# Minibinder design review: the YcfA interface

The starting design was a 68-residue minibinder with a short first helix, an acidic loop and two longer helices. It could not be placed on its target with any confidence. That target was the bacterial protein YcfA, a putative RNA binding protein of the HicA-like mRNA interferase family.

Target sequence: MKDVDTLLREFADLTTGANVTCRELLKILRDFGFQIIDCGRGGHKIAKHPAISIAESPNFDCGHDLGTKVKRVYLKKLFHFVELHKEAIKGHLDHDARR

Starting binder: SVAEVFNPEDWDDPEPTLRIKFRIYLQEYLEALRRRGASERELRRARRRLRREFRAFLRLWRRRMAAQ

Co-folded model of the target and the binder:
Amino acid sequence: MKDVDTLLREFADLTTGANVTCRELLKILRDFGFQIIDCGRGGHKIAKHPAISIAESPNFDCGHDLGTKVKRVYLKKLFHFVELHKEAIKGHLDHDARR
Amino acid sequence: SVAEVFNPEDWDDPEPTLRIKFRIYLQEYLEALRRRGASERELRRARRRLRREFRAFLRLWRRRMAAQ
Repeated sequence: MKDVDTLLREFADLTTGANVTCRELLKILRDFGFQIIDCGRGGHKIAKHPAISIAESPNFDCGHDLGTKVKRVYLKKLFHFVELHKEAIKGHLDHDARR
Repeated sequence: SVAEVFNPEDWDDPEPTLRIKFRIYLQEYLEALRRRGASERELRRARRRLRREFRAFLRLWRRRMAAQ
């Protein structure tokens, strides 16, 4: 299991990409432990982390197709959210790694 | 209040997204109260209060959207 610092570096690299797909974004969010909640039509989603209240959870748009390109504004928003909550996310990942 | 708990960036969320977030927030809040021993009366009071606060938040949010 990758540690949170390795995942953060991978995410930071992803945020500089020109053609990041929904598939790539969802994969790294799930690696951090996020659950992805669909908000109905239009491809809007909520990134809900078990260690963080839904009230703080960011939304983003990923389109209907996993090959859809993700706007840079959402990549930066989600990266900053993970960075802000790094310790809570790390605690969750460490707990899941036990055993 | 609900408005203080929702981060200001959420003011740009589509209304359906705000409603989903509130539903889950309410569930989380009531479950935490139940774990601390809240009575059924306390749970009902908290639910009514939070729903009232969310409606007030939505009214402010709708006015902000209409002014843009």

All structures and changes in binding described here were predicted, and none was measured. Each mutant was built on the baseline, the best design up to that point, and compared with it. Replacements always refer to the binder.

## Helix 2 and the preceding loop

Y25D, in helix 2, decreased predicted affinity and was dropped. It exchanged an aromatic ring for a short acid, but neither design had a reliable pose, so no contact could account for the loss.

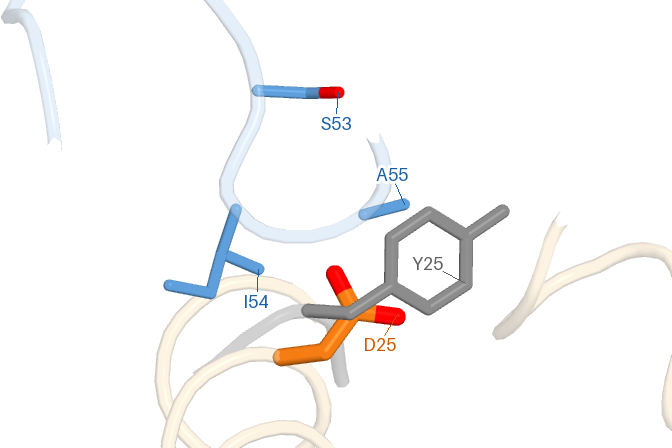
Y25D near target S53, I54 and A55, with the old side chain gray, the new one orange and target residues blue. In every panel, a dashed line is a polar contact in that particular model; only those that persist from model to model count as bonds in the text.

With D13E in the loop, computed binding stayed about level. The acid grew by one methylene and the placement remained uncertain, so D13 stayed.

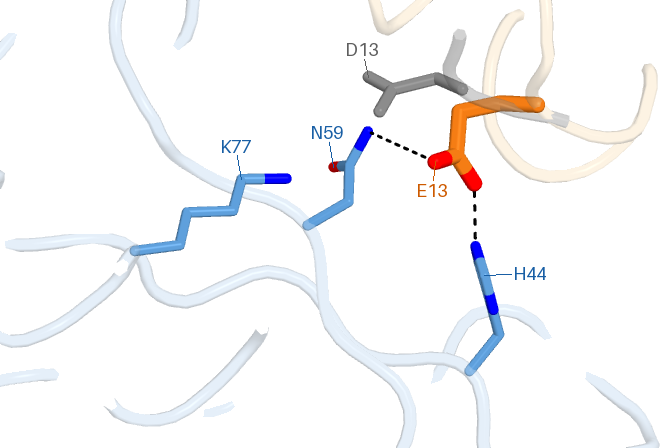
D13E with target H44, N59 and K77.

T17I, in helix 2, gave a predicted gain and became the baseline. The binder now had a defined pose, with I17 resting against target C39, H44, I46 and N59. Trading threonine's hydroxyl for a larger hydrocarbon side chain probably gave the helix a hydrophobic foothold on the target's strands.

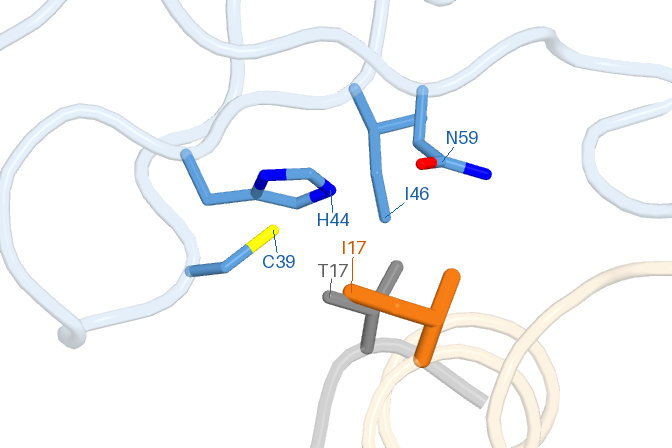
T17I with target C39, H44, I46 and N59.

## Helix 1, the loop and the surface around target A55

Predicted affinity increased with P8G, which was kept. Neither residue at this loop position held a contact with the target, but binder E28 gained a salt bridge to target K48. Glycine's flexibility may have let the binder settle differently.

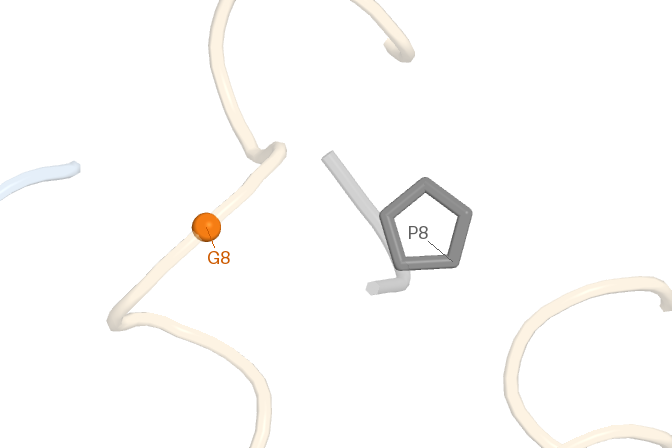
P8G, with the old binder laid onto the new pose and no target residue close enough to draw.

F6R, in helix 1, lowered computed binding and was discarded. The phenyl ring had lain against target A55, whereas arginine found no lasting partner, and binder D12 lost its salt bridge to target K77. A charged side chain was probably a poor match for alanine's methyl group.

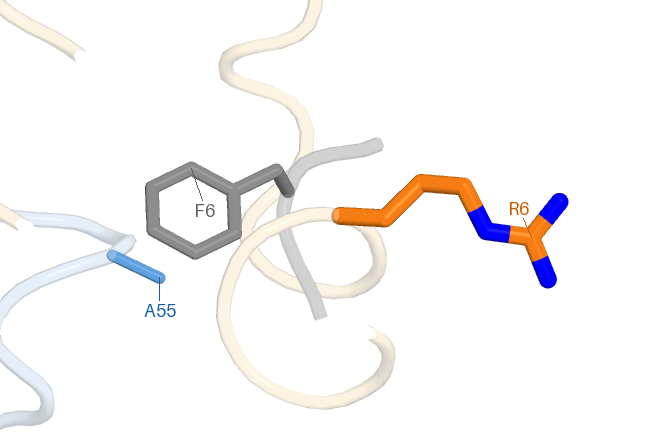
F6R with target A55.

K21S, in helix 2, caused a large predicted loss. K21 had lain along target I54 and S57 and hydrogen-bonded to the backbone of target A55 and S57. With serine, the binder could no longer be placed reliably. Lysine seems to have supplied both a long nonpolar stem and an amine able to reach backbone carbonyls, and it was retained.

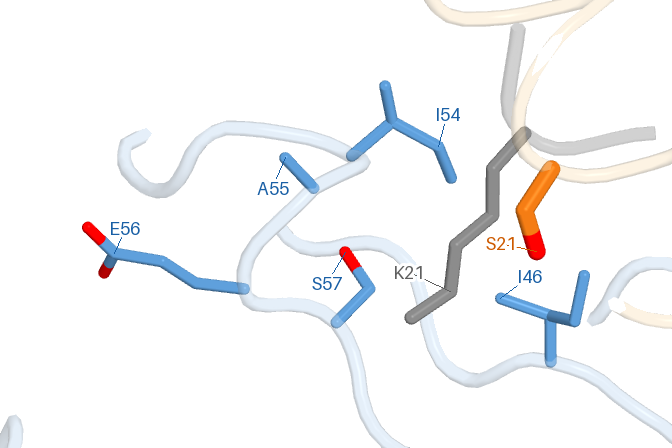
K21S with target I46, I54, A55, E56 and S57.

Computed binding went up with E9S+P16H, and both replacements were carried forward. Neither original residue had engaged the target. S9, in the loop, only grazed target A55, and H16, in helix 2, made no consistent contact. Binder K21 gained packing against target A55, although the bridge from binder D12 to target K77 was absent. The benefit could not be assigned to either replacement alone.

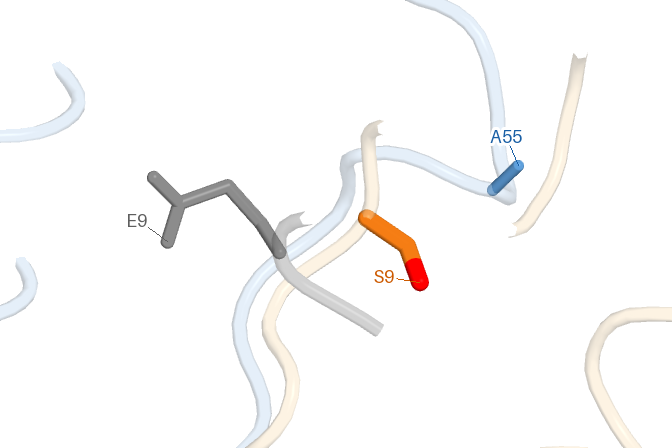
E9S with target A55.

E4Q increased predicted affinity and joined the baseline. Position 4, in helix 1, stayed clear of the target with or without its charge. Binder W11, however, gained packing against target S57 and L78, and its backbone formed a hydrogen bond to target N59. The effect appeared indirect, perhaps a shift in how the loop sat.

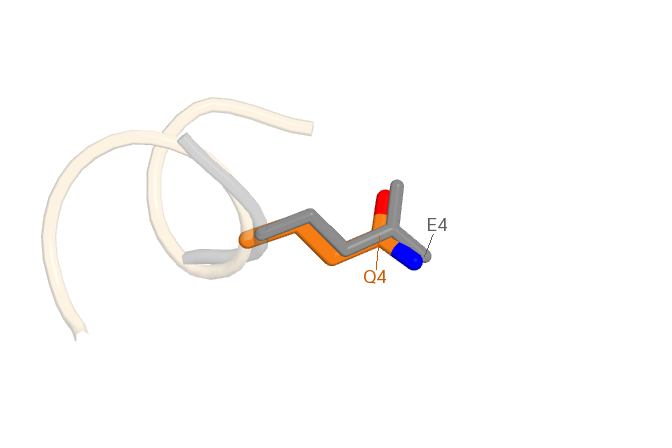
E4Q, with no target residue close enough to draw.

## The loop and helix 2 along the target's strands

W11P+H16P+Y25K brought a steep drop in computed binding and was rejected. W11 had spread over target S57, P58, K77, L78 and F81, with hydrogen bonds to target E56 and N59, and proline kept none of this. P16 gave up histidine's light touch on target C39 and H44, while K25 still met target I54, as tyrosine had.

Binder D10 gained a salt bridge to target K77, but binder K21 lost its packing on target S57 and binder E28 its bridge to target K48. With so much changed, no single replacement could be blamed.

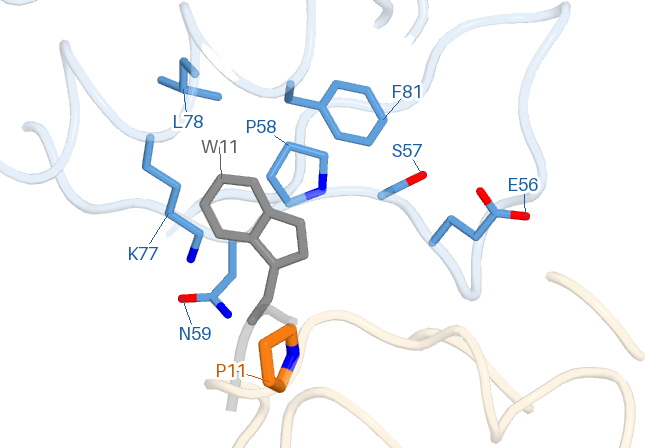
W11P with target E56, S57, P58, N59, K77, L78 and F81.

N7A+P14D+E31A produced a predicted gain and became the baseline. Positions 7 and 31, in helices 1 and 2, stayed out of contact. In the loop, P14 had only brushed target N59, whereas D14 formed a salt bridge with target R41.

The neighbouring contacts also rearranged: binder D10 now lay against target P58 and hydrogen-bonded to target N59, while binder W11 let go of target E56, S57 and P58. The new charge pair was a plausible contributor, but P14D was never tried alone.

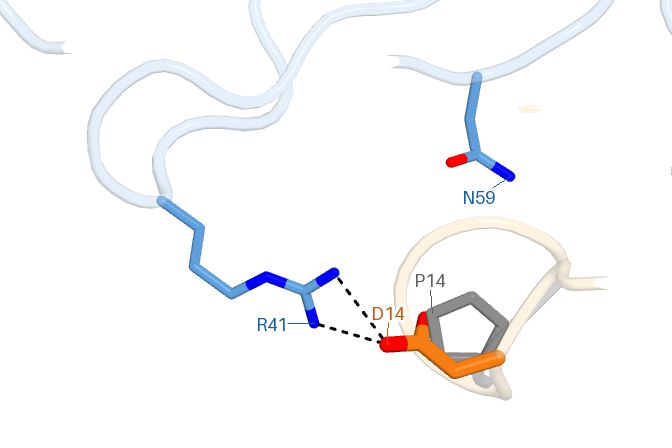
P14D with target R41 and N59.

Predicted affinity decreased sharply with F6L+I20T+Y25W, which was not kept. L6 had only a marginal contact with target A55, where phenylalanine had packed. In helix 2, T20 kept isoleucine's contact with target I46 but lost target C39, which binder H16 and I17 picked up. W25 pressed against target I54, by then only skimmed by tyrosine. Binder I24 and E28 both lost target K48. Poorer nonpolar packing and a shifted helix may have contributed, though the replacements were not separated.

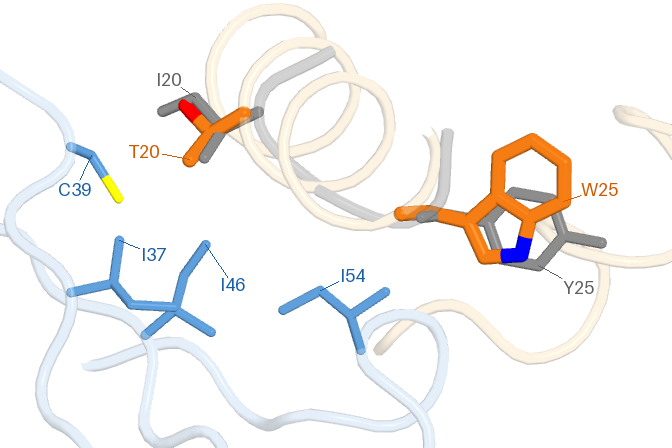
I20T and Y25W with target I37, C39, I46 and I54.

S9Q+I20V+E28K left computed binding essentially unchanged, and the baseline stood. Q9, like serine, just reached target A55 and E56. V20 held target I46 but not C39, while binder I17 gained target H44. K28 replaced the salt bridge to target K48 with a nearby like charge, and binder I24 lost K48 too. The contacts did not explain the level result: either the bridge mattered little or other changes compensated.

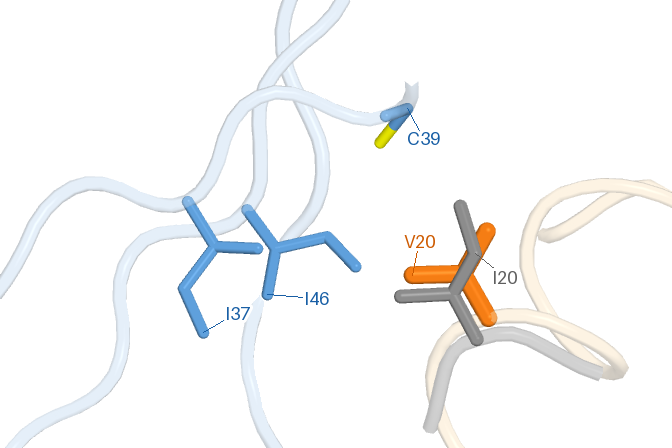
I20V with target I37, C39 and I46.

## Helix 3

E40R made no appreciable difference to predicted affinity and was not adopted. Neither residue engaged the target, so the reversed charge apparently had nothing there to act on.

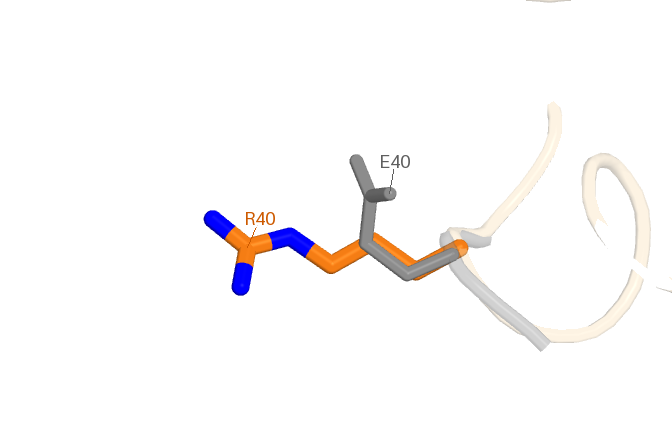
E40R, with no target residue close enough to draw.

Computed binding also held steady with W61F, and W61 remained. Both aromatic side chains lay away from the interface, which probably made ring size unimportant.

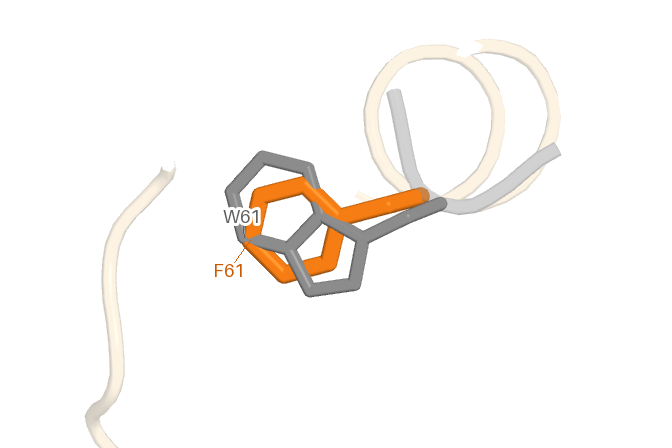
W61F, with no target residue close enough to draw.

## Side chains facing target N59, E56, K48 and K77

D13E, tried on the current baseline, gave a predicted loss and was dropped. D13 had hydrogen-bonded to target N59, but glutamate only skimmed target S57 and N59. Binder D10, K21 and I24 lost packing on target P58, A55 and I37 respectively, although binder I17 gained target H44. The shorter acid probably fitted this loop better, a difference that had not shown while the binder lacked a settled pose.

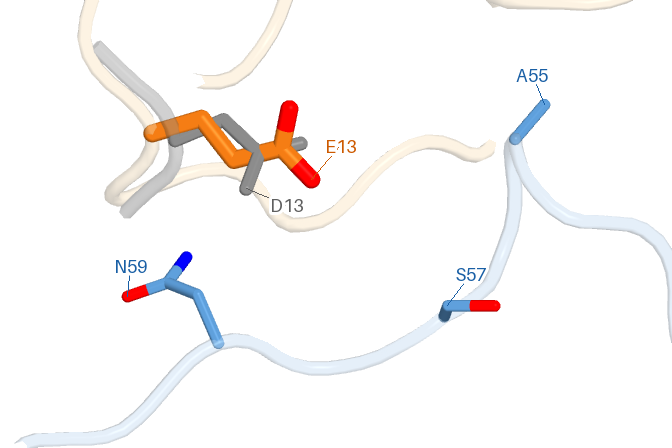
D13E with target A55, S57 and N59.

G8R was roughly neutral for predicted affinity, so G8 stayed. Glycine had been at the fringe of target A55 and E56, whereas arginine lay against E56 and formed a salt bridge with it. The cost of desolvating those charges or of losing glycine's flexibility may have cancelled the benefit.

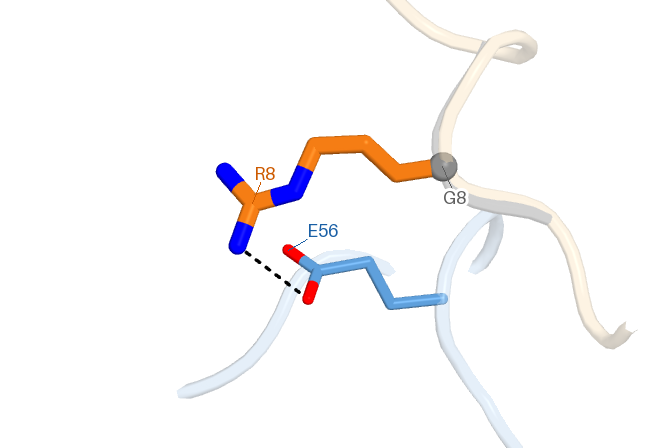
G8R with target E56.

Computed binding went down with E28P, which was discarded. The salt bridge to target K48 disappeared, as did binder I24's packing on that lysine. Because the mutant containing E28K had lost both without a net penalty, the likelier cause was proline itself, which lacks a backbone NH and can distort a helix.

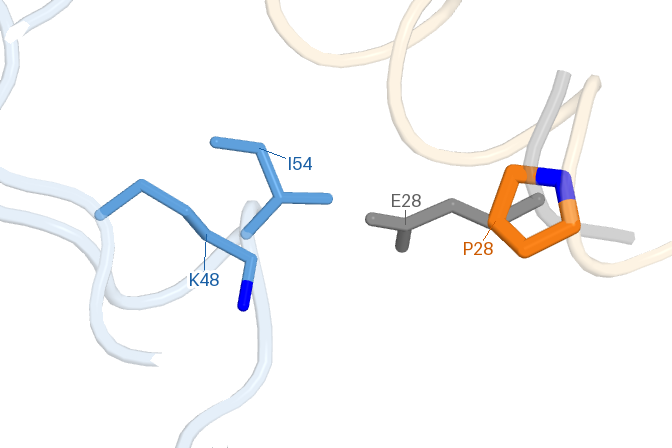
E28P with target K48 and I54.

W11P alone increased predicted affinity and was kept. By now W11 touched only target K77, and proline gave up even that. Binder D12 also lost a hydrogen bond to target N59, and binder I24 its packing on target I37. These contacts did not explain the gain, though proline may have stiffened the loop in a useful shape. The earlier mutant containing W11P had carried other replacements and removed a far more engaged tryptophan, so it was a poor guide to this outcome.

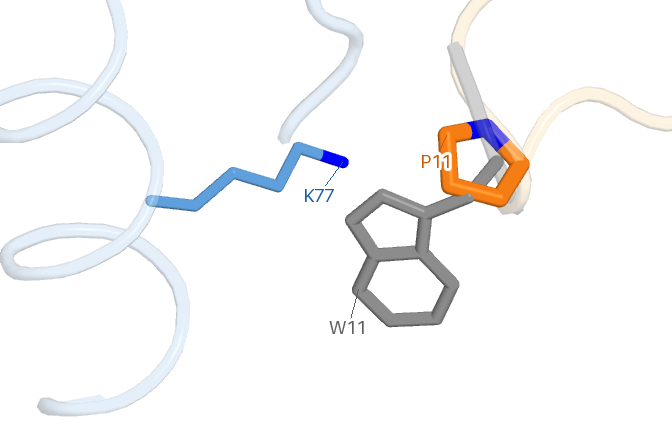
W11P with target K77.

## The complex as a whole

That mutant was the best design overall, carrying E4Q+N7A+P8G+E9S+W11P+P14D+P16H+T17I+E31A. Its predicted affinity was far above that of the starting design, and its interface was modelled with confidence.

Final binder: SVAQVFAGSDPDDDEHILRIKFRIYLQEYLAALRRRGASERELRRARRRLRREFRAFLRLWRRRMAAQ

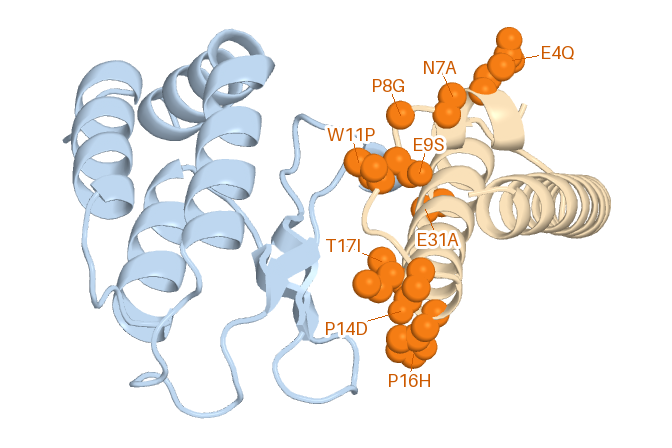
The final complex, with the target pale blue, the binder pale orange and side chains that differ from the start as orange spheres.

## What this target wants from a binder

The predictions favored a helix with a nonpolar face laid across target C39, I46 and I54. Binder I17 met target I46 and N59, binder I20 covered target C39 and I46, and binder I24 and Y25 lay against target I54. Binder K21 had the strongest single-replacement support, its long side chain reaching the backbone of target A55 and S57. Binder F6 supplied a ring against target A55.

Beside that face, the predictions favored a loop of short acids. Binder D10 and D12 paired with target K77, binder D10 and D13 hydrogen-bonded to target N59, and binder D14 paired with target R41. Binder H16 also lay against target R41 and bonded to the backbone of target C39. Of these acids, only D13 was tested alone. The bridge from binder E28 to target K48 appeared less critical, and adding one to target E56 brought no predicted gain.

The predictions argued against shortening binder K21 to serine, putting arginine at position 6, lengthening D13 or placing proline at position 28. Aspartate at position 25 was also unfavorable, though tested only before a pose emerged. The replacements in helix 3 offered nothing, whereas glutamine at 4, glycine at 8 and, once the loop had rearranged, proline at 11 each improved computed binding without a firm target contact of its own.